# Designing a minibinder against a Streptomyces flavin reductase

The target is the flavin reductase component of tropolone 3,7-monooxygenase from Streptomyces.

Target sequence: MSSHTPAPGGPTAPPGAPVLPDQAQLRHVLGQFVTGVCAVSTRFDTRSGVRHDAIAVNSFTSVSLDPPLVSMYLRDDSTFLRRVRTSGQWAVSFLGNRARSLVGVLTAPAARRPPVEQAADWAVGPHTGCLVLPDGPGTLECALHLTQALGDHVLVVGRVLGAVGRDHEPLVFHRGAFTEVAPAP

Starting binder sequence: GSYEPGFLEDYAFYQYLEKNFPGLTDEEIKEAGRLYRKYKNADAEDADEALAELEALLEELKKAKQ

Predicted starting complex, target first:
Amino acid sequence: MSSHTPAPGGPTAPPGAPVLPDQAQLRHVLGQFVTGVCAVSTRFDTRSGVRHDAIAVNSFTSVSLDPPLVSMYLRDDSTFLRRVRTSGQWAVSFLGNRARSLVGVLTAPAARRPPVEQAADWAVGPHTGCLVLPDGPGTLECALHLTQALGDHVLVVGRVLGAVGRDHEPLVFHRGAFTEVAPAP
Amino acid sequence: GSYEPGFLEDYAFYQYLEKNFPGLTDEEIKEAGRLYRKYKNADAEDADEALAELEALLEELKKAKQ
Repeated sequence: MSSHTPAPGGPTAPPGAPVLPDQAQLRHVLGQFVTGVCAVSTRFDTRSGVRHDAIAVNSFTSVSLDPPLVSMYLRDDSTFLRRVRTSGQWAVSFLGNRARSLVGVLTAPAARRPPVEQAADWAVGPHTGCLVLPDGPGTLECALHLTQALGDHVLVVGRVLGAVGRDHEPLVFHRGAFTEVAPAP
Repeated sequence: GSYEPGFLEDYAFYQYLEKNFPGLTDEEIKEAGRLYRKYKNADAEDADEALAELEALLEELKKAKQ
């Protein structure tokens, strides 16, 4: 284990070859950018009735106030993405500090987690019927506006149908860890 | 790559790899990520086999680092 440092004169890249970012360095740098955490949800029809799906994301961004647009990025083969495309509607719940354990449930392998409907004390959004968590600092209900493939993710833009805000503290994601914002003095 | 640290969805797994398997090549990280994702998306009937495949790769990577 002691000889991992390369000897002088080891192989080097040919002159003029493209220099690509080191993946570990890229992941490290991207993790420095602090974000909130959201549960995003949609509803879909089955033979047994309406069911719900939800995932945790930190890729949420506002896009426009007029028209009122918001966005997120989802993996290109996400089951949630397919369901949003079919339903045309989705909701965002900004998570508060008490929702930390929900993130673990929503990011767990599908075969190893409880049904989404049972994972939290959801409310039903009045504009979409999607599940929302009013306990956090905000919820948005959206109609699907457009999608655009971008590398290994898909940009998903929603037109806001309803928005509710509360003075609750957000859950923060930074450097692979959950933390909090200190209260204002 | 298939997962970036700024995206929550798979961050914990890639952080686990970096902490527990230092010095992996980009190809090794991508393959581990592929198997993790296969497991994460597996139906109940396929989940045990998918997990076993991921664990076998991780065991081989651990041996290669001795």

All structures and outcomes described here are computed predictions that no experiment has verified.

## The D77–T79 stretch of the target

Q: Step 1 applies N41->Q to the starting binder, which is the first reference (the best design so far). Binder N41, in helix 2, has no steady contact with the target. What does a longer amide side chain do here?

A: The variant is superior by the score and becomes the reference. Q41 hydrogen-bonds to the backbone of target D77 and T79. The pose shifts, costing binder G6 its backbone hydrogen bond to target N58 and binder Y39 its packing against target R112. Glutamine's extra methylene probably brings the amide within reach of the target backbone.

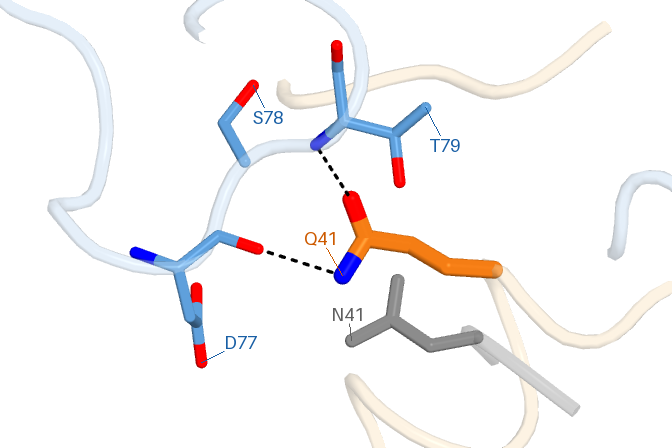
N41->Q beside target D77, S78 and T79, with the old side chain in gray, the new one in orange and the target residues in blue. Throughout, dashed lines are the polar contacts of just the one model drawn; the text counts only contacts that most of the models share.

## The binder's N-terminal loop and helix 1

Q: Step 2 is S2->N. Binder S2 lies near the start of the N-terminal loop and makes no lasting target contact. How does asparagine compare?

A: The two are about level by the score, so S2 stays. N2 finds no steady partner either, although the pose moves and binder Q41 adds a hydrogen bond to target T79. Exchanging small polar residues outside the interface seems to matter little.

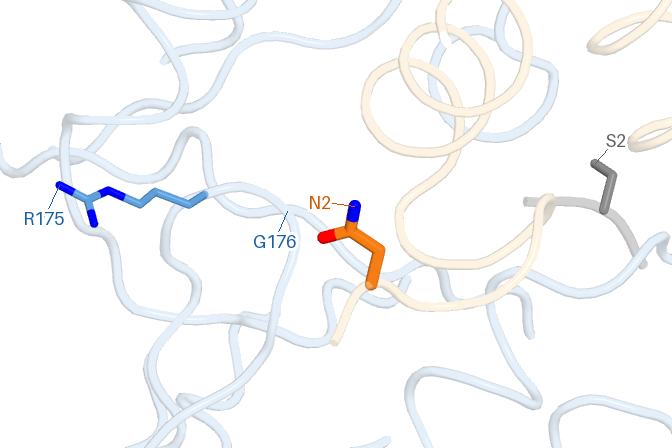
S2->N with target R175 and G176, the old binder laid onto the new pose.

Q: Step 3 combines F7->Y/L8->V/Y39->E. In the binder's loop, F7 grazes target N58, while L8 rests against target A56, V57, N58, F173 and F178. Binder Y39, in helix 2, leans on target P109. What follows?

A: The result is inferior by the score and is discarded. The binder cannot be placed reliably, so there are no new contacts to interpret. Valine may be too short for the largely hydrophobic pocket, and glutamate may be a poor partner for proline, but no substitution is tested alone.

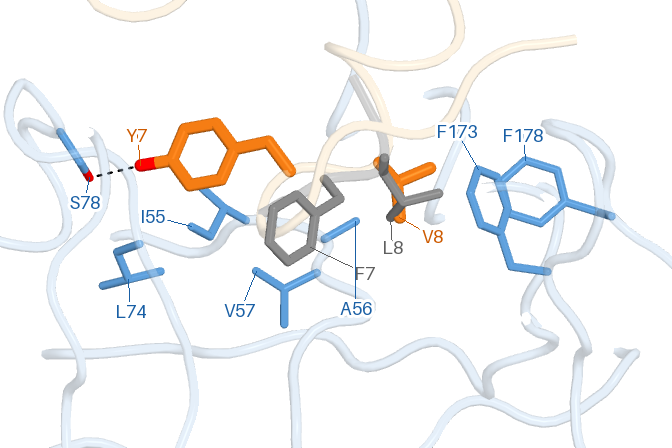
L8->V and F7->Y with target I55, A56, V57, L74, S78, F173 and F178.

Q: Step 4 makes only L8->I, at that same pocket. What happens when the side chain keeps its size but branches closer to the backbone?

A: The score is essentially unchanged, and the reference keeps L8. I8 still meets target V57, N58 and F173, but not A56 or F178. In the shifted pose, binder Q41 gains a hydrogen bond to target T79. The pocket appears to tolerate an aliphatic residue of leucine's size.

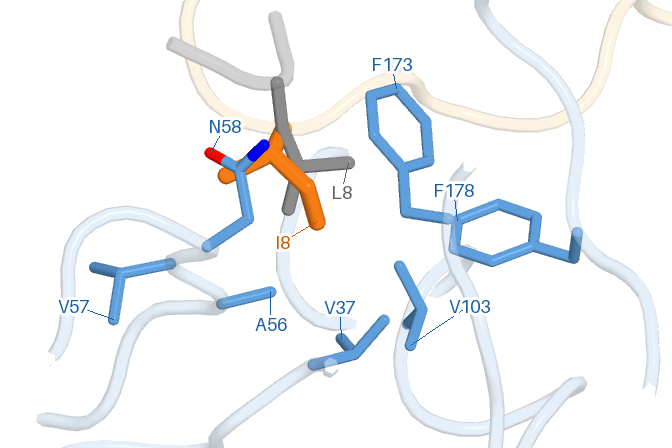
L8->I among target V37, A56, V57, N58, V103, F173 and F178.

Q: Step 5, Y11->F, removes a hydroxyl from helix 1. Binder Y11 lies against target R27, F173, R175 and G176. Does the hydroxyl matter?

A: The variant roughly ties with the reference, which retains Y11. Of those partners, F11 keeps only G176. Meanwhile binder G6 regains its backbone hydrogen bond to target N58, and binder L8 reaches target V37. These gains may offset the lost packing.

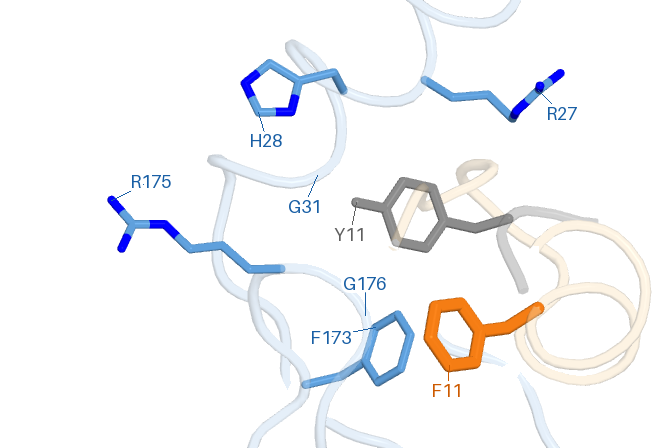
Y11->F with target R27, H28, G31, F173, R175 and G176.

Q: Step 6 replaces two acidic residues through E4->Y/E18->L. Binder E4, in the loop, touches target R75, and binder E18, in helix 1, touches target A24. How does the design fare?

A: By the score it is superior, and both substitutions enter the reference. Y4 only brushes target R27 and L30, and L18 has no steady partner. The pose shifts, and binder Q41 now also packs against target S78. These sparse contacts do not clearly explain the gain or show which substitution supplies it.

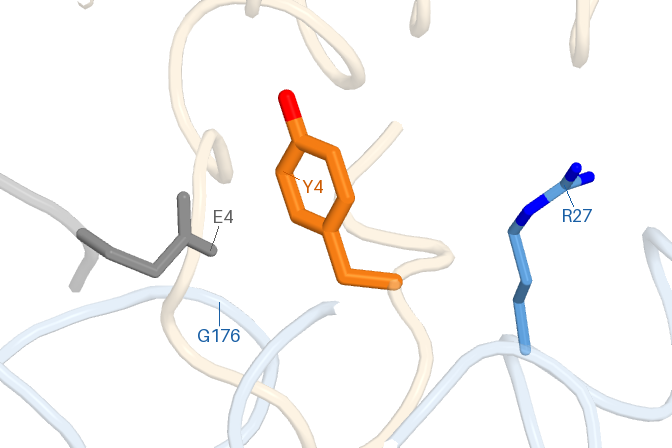
E4->Y with target R27 and G176, the old binder superposed on the new pose.

## The target's P109–R112 loop and the pocket around N58

Q: Step 7 is A42->V/A44->L. Binder A42, in the loop before helix 3, lightly touches target A110 and A111, and binder A44, in helix 3, just reaches A111. What does more hydrophobic bulk do?

A: This design is far inferior by the score, so both alanines remain. V42 has the same faint contacts as before, while L44 packs against target A111. The contacts do not account for so large a drop. One possibility is that the turn between the binder's helices accommodates bulky residues poorly.

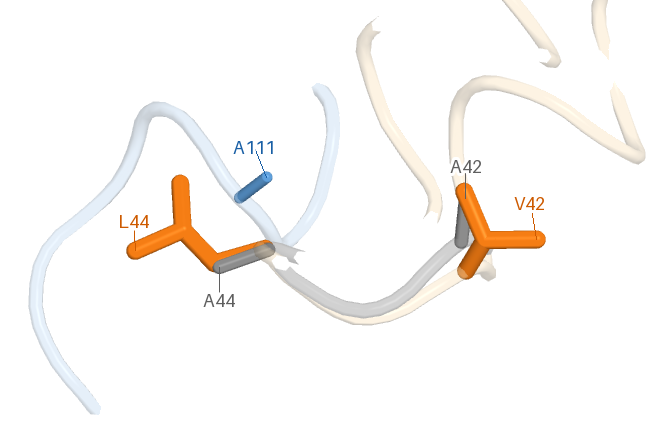
A42->V/A44->L beside target A111.

Q: Step 8 pairs L8->F/A44->L. Binder L8 sits among target A56, V57, N58, F173 and F178, with a backbone hydrogen bond to N58, and binder A44 skims target A111. How does this pair compare with the reference?

A: It proves inferior by the score and is not kept. F8 contacts target A56, V103, T107, F173 and F178, giving up V57 and N58 along with the hydrogen bond. L44 only grazes target A111 and R112. The ring may draw the binder's loop away from target N58, although A44->L, shared with step 7, could also be responsible.

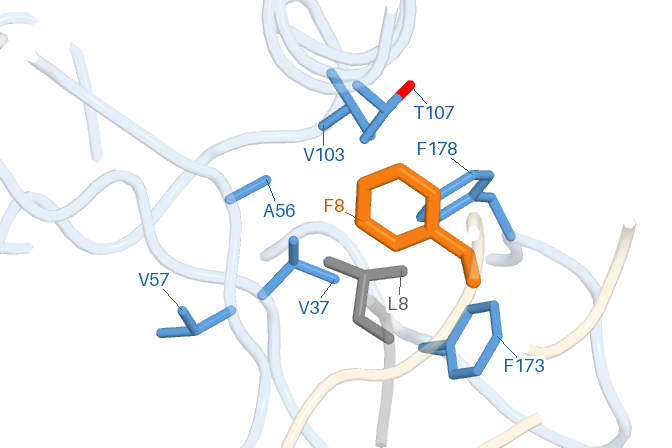
L8->F among target V37, A56, V57, V103, T107, F173 and F178.

Q: Step 9 introduces S2->E/F7->Y in the N-terminal loop. Binder S2 still has no steady partner, and binder F7 now rests on target H153. What do an added charge and a hydroxyl bring?

A: They leave the design inferior by the score, and the reference stands. E2 makes no stable contact, while Y7 leaves target H153 and only brushes N58. The hydroxyl may disturb the seating of the ring, but an effect of the new charge cannot be excluded.

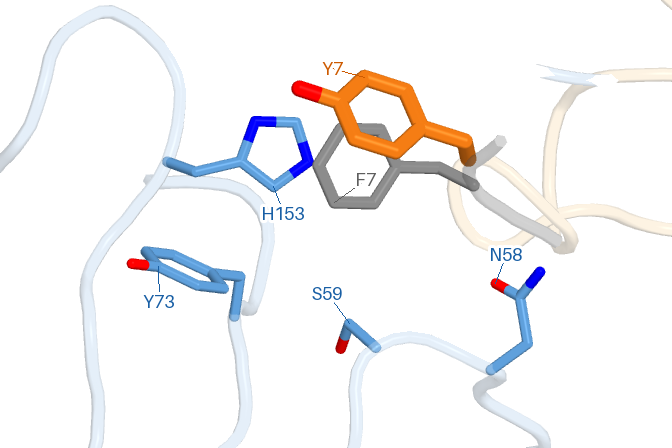
F7->Y with target N58, S59, Y73 and H153.

Q: Step 10 is Y39->A alone. The ring of binder Y39 lies against target P109. What happens with a methyl group in its place?

A: Alanine is inferior by the score, so Y39 is retained. The pose shifts, and the backbone-to-backbone hydrogen bond with target A110 passes from binder K40 to A39. Binder Y36 gains packing with target P109 and a hydrogen bond to the target T107 backbone, and the backbone of binder K40 bonds to target R113. However, the salt bridge from binder D48 to target R112 disappears. Aromatic rings stack well on proline, so Y39 probably holds this region in a register that the new contacts cannot make up for.

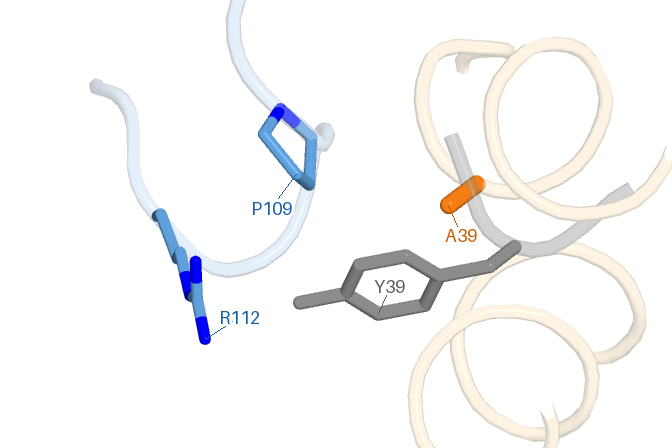
Y39->A beside target P109 and R112.

## The target's R27 helix and the sites along the binder's loop and helix 2

Q: Step 11 makes G6->V/L18->D/P22->S. Binder G6, in the N-terminal loop, has only a glancing contact with target N58. Neither binder L18 in helix 1 nor P22 in the following loop has a steady partner. What is the effect?

A: The combination is superior by the score, and all three substitutions carry forward. V6 packs against target R27 and L30 and forms a backbone hydrogen bond to target N58. Binder Y4 now lies on target H28, hydrogen-bonding to both its side chain and its backbone. D18 and S22 make no steady contact. Valine is the likeliest contributor, since it adds nonpolar surface and may stiffen the loop, but this step does not isolate it.

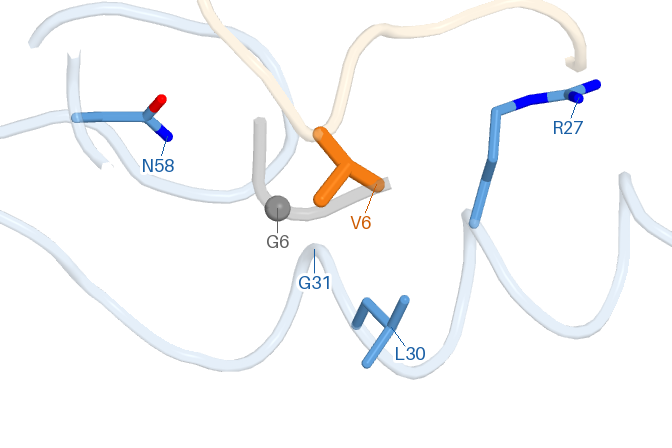
G6->V with target R27, L30, G31 and N58.

Q: Step 12 is L8->M/E9->F/Q41->L. Binder L8 occupies its pocket, now including target V37, and bonds through its backbone to target N58. Its neighbor E9 lies against target L74 and R75 and hydrogen-bonds to the R75 backbone. Binder Q41 touches target S78 and bonds to the backbone of target D77 and T79. How do three nonpolar replacements fare?

A: They are far inferior by the score, and none is adopted. No dependable pose emerges. Phenylalanine and leucine cannot supply the side-chain hydrogen bonds of glutamate and glutamine, and methionine is more flexible than leucine. Disturbing several anchors at once is a plausible cause, though the share of each is unknown.

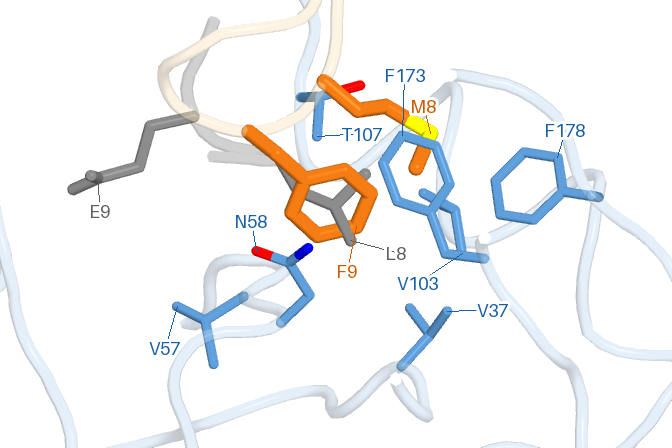
L8->M and E9->F with target V37, V57, N58, V103, T107, F173 and F178.

Q: Step 13 adds two aromatic rings through P5->Y/K40->F. Binder P5, in the loop, touches target G176. Binder K40, in helix 2, runs along target T107 and P109 and shares a backbone-to-backbone hydrogen bond with target A110. Which way does the design move?

A: The score marks it as inferior, leaving the reference in place. Y5 packs against target R27, L30 and G31, and its backbone hydrogen-bonds to R27. F40 keeps the lysine's contacts and adds target A108, while binder V6 and F7 reach target F173 and S59, respectively. Yet binder Y4 loses its hydrogen bonds to target H28 and its packing against target G176. That loss, or a loop loosened by removing proline, may outweigh the added contacts, and the part played by K40->F is unresolved.

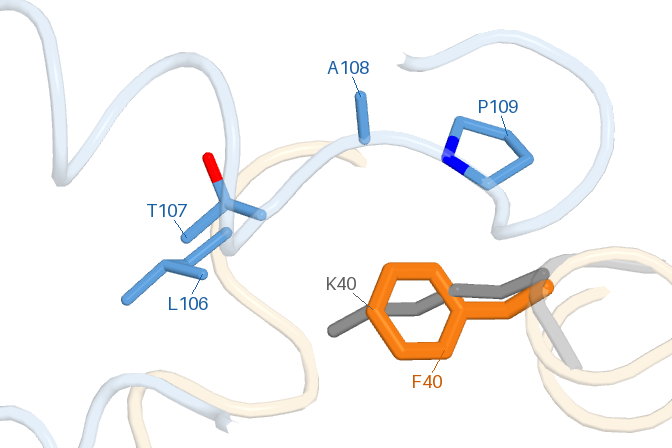
K40->F beside target L106, T107, A108 and P109.

Q: Step 14 is Q41->Y. Binder Q41 bonds to the backbone of target D77 and T79 while touching S78. How does a polar aromatic residue compare with the amide?

A: Tyrosine is inferior by the score, so Q41 stays. Y41 lies against target D77 and S78 without the hydrogen bonds. Binder Y36 loses a hydrogen bond to the target T107 backbone, and binder K40 loses its packing there, although binder L8 gains target V103. Taken with step 1, this suggests that the site favors an amide with enough reach to meet the backbone.

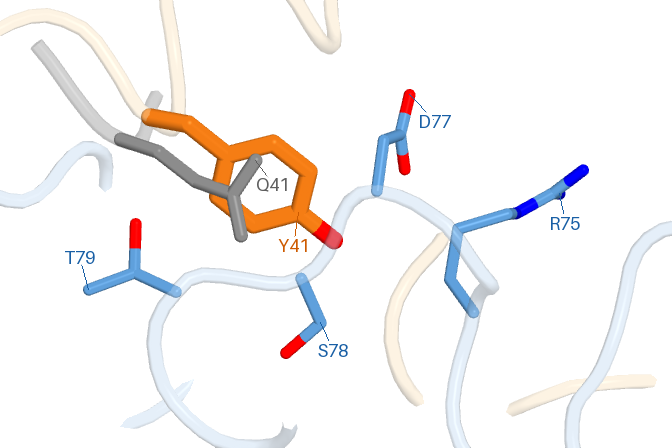
Q41->Y with target R75, D77, S78 and T79.

Q: Step 15 is F7->N. The ring of binder F7, in the loop, rests on target H153. What does a small polar side chain do there?

A: The outcome is inferior by the score, and F7 is kept. N7 hydrogen-bonds to target H153 instead of packing against it. Binder Y4 gains contact with target G31, while binder D26 loses its hydrogen bond to the target Q23 backbone. A nonpolar ring seems to suit this spot better, which also fits both designs containing Y7.

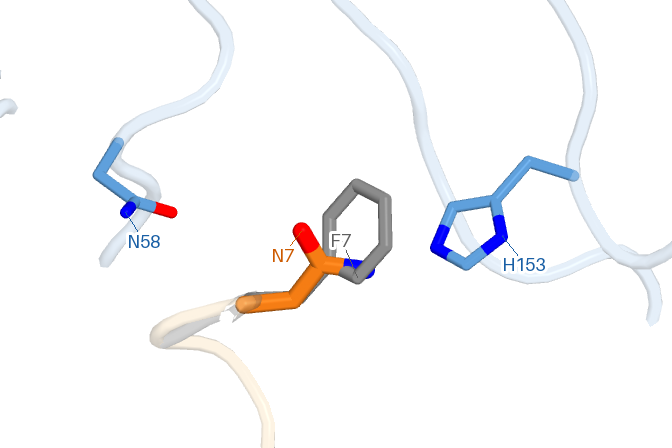
F7->N beside target N58 and H153.

## The whole interface

The best design is the reference from step 11, which is far superior to the start by the score and has a confidently predicted interface. It differs from the start by E4->Y/G6->V/E18->D/P22->S/N41->Q.

Final binder sequence: GSYYPVFLEDYAFYQYLDKNFSGLTDEEIKEAGRLYRKYKQADAEDADEALAELEALLEELKKAKQ

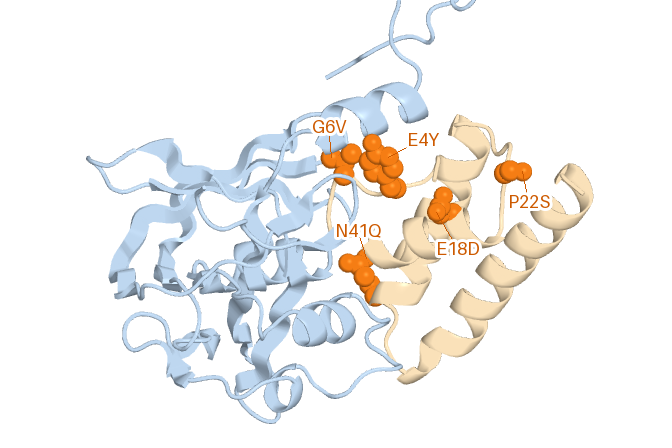
The final complex, with the target in pale blue, the binder in pale orange and the side chains that differ from the start as orange spheres.

The predictions favor a binder that engages this target mainly through its N-terminal loop and helix 2. In the loop, position 8 suits leucine or isoleucine, set against target V57, N58 and F173, and position 7 suits phenylalanine against target H153. Binder Y4 on target H28 and binder V6 on target R27 and L30 belong to the favored arrangement, though each arrives alongside other substitutions. Binder E9 and D10 meet target R75, the latter through a salt bridge, and binder Y11 covers target F173 and F178, with phenylalanine about equal when tried there.

In helix 2, the clearest preferences are glutamine at position 41, bonding to the backbone of target D77 and T79, and tyrosine at position 39, against target P109 and R112. Salt bridges from binder R37 to target D77 and from D48, in binder helix 3, to target R112 accompany these contacts, though neither is tested directly.

The predictions disfavor polar replacements at binder position 7, removal of the ring at 39 and loss of the amide at 41. On the weaker evidence of combined substitutions, they also disfavor a smaller or aromatic residue at 8 and added bulk at 42 and 44. Extra contacts do not reliably help when they come at the expense of existing hydrogen bonds or salt bridges.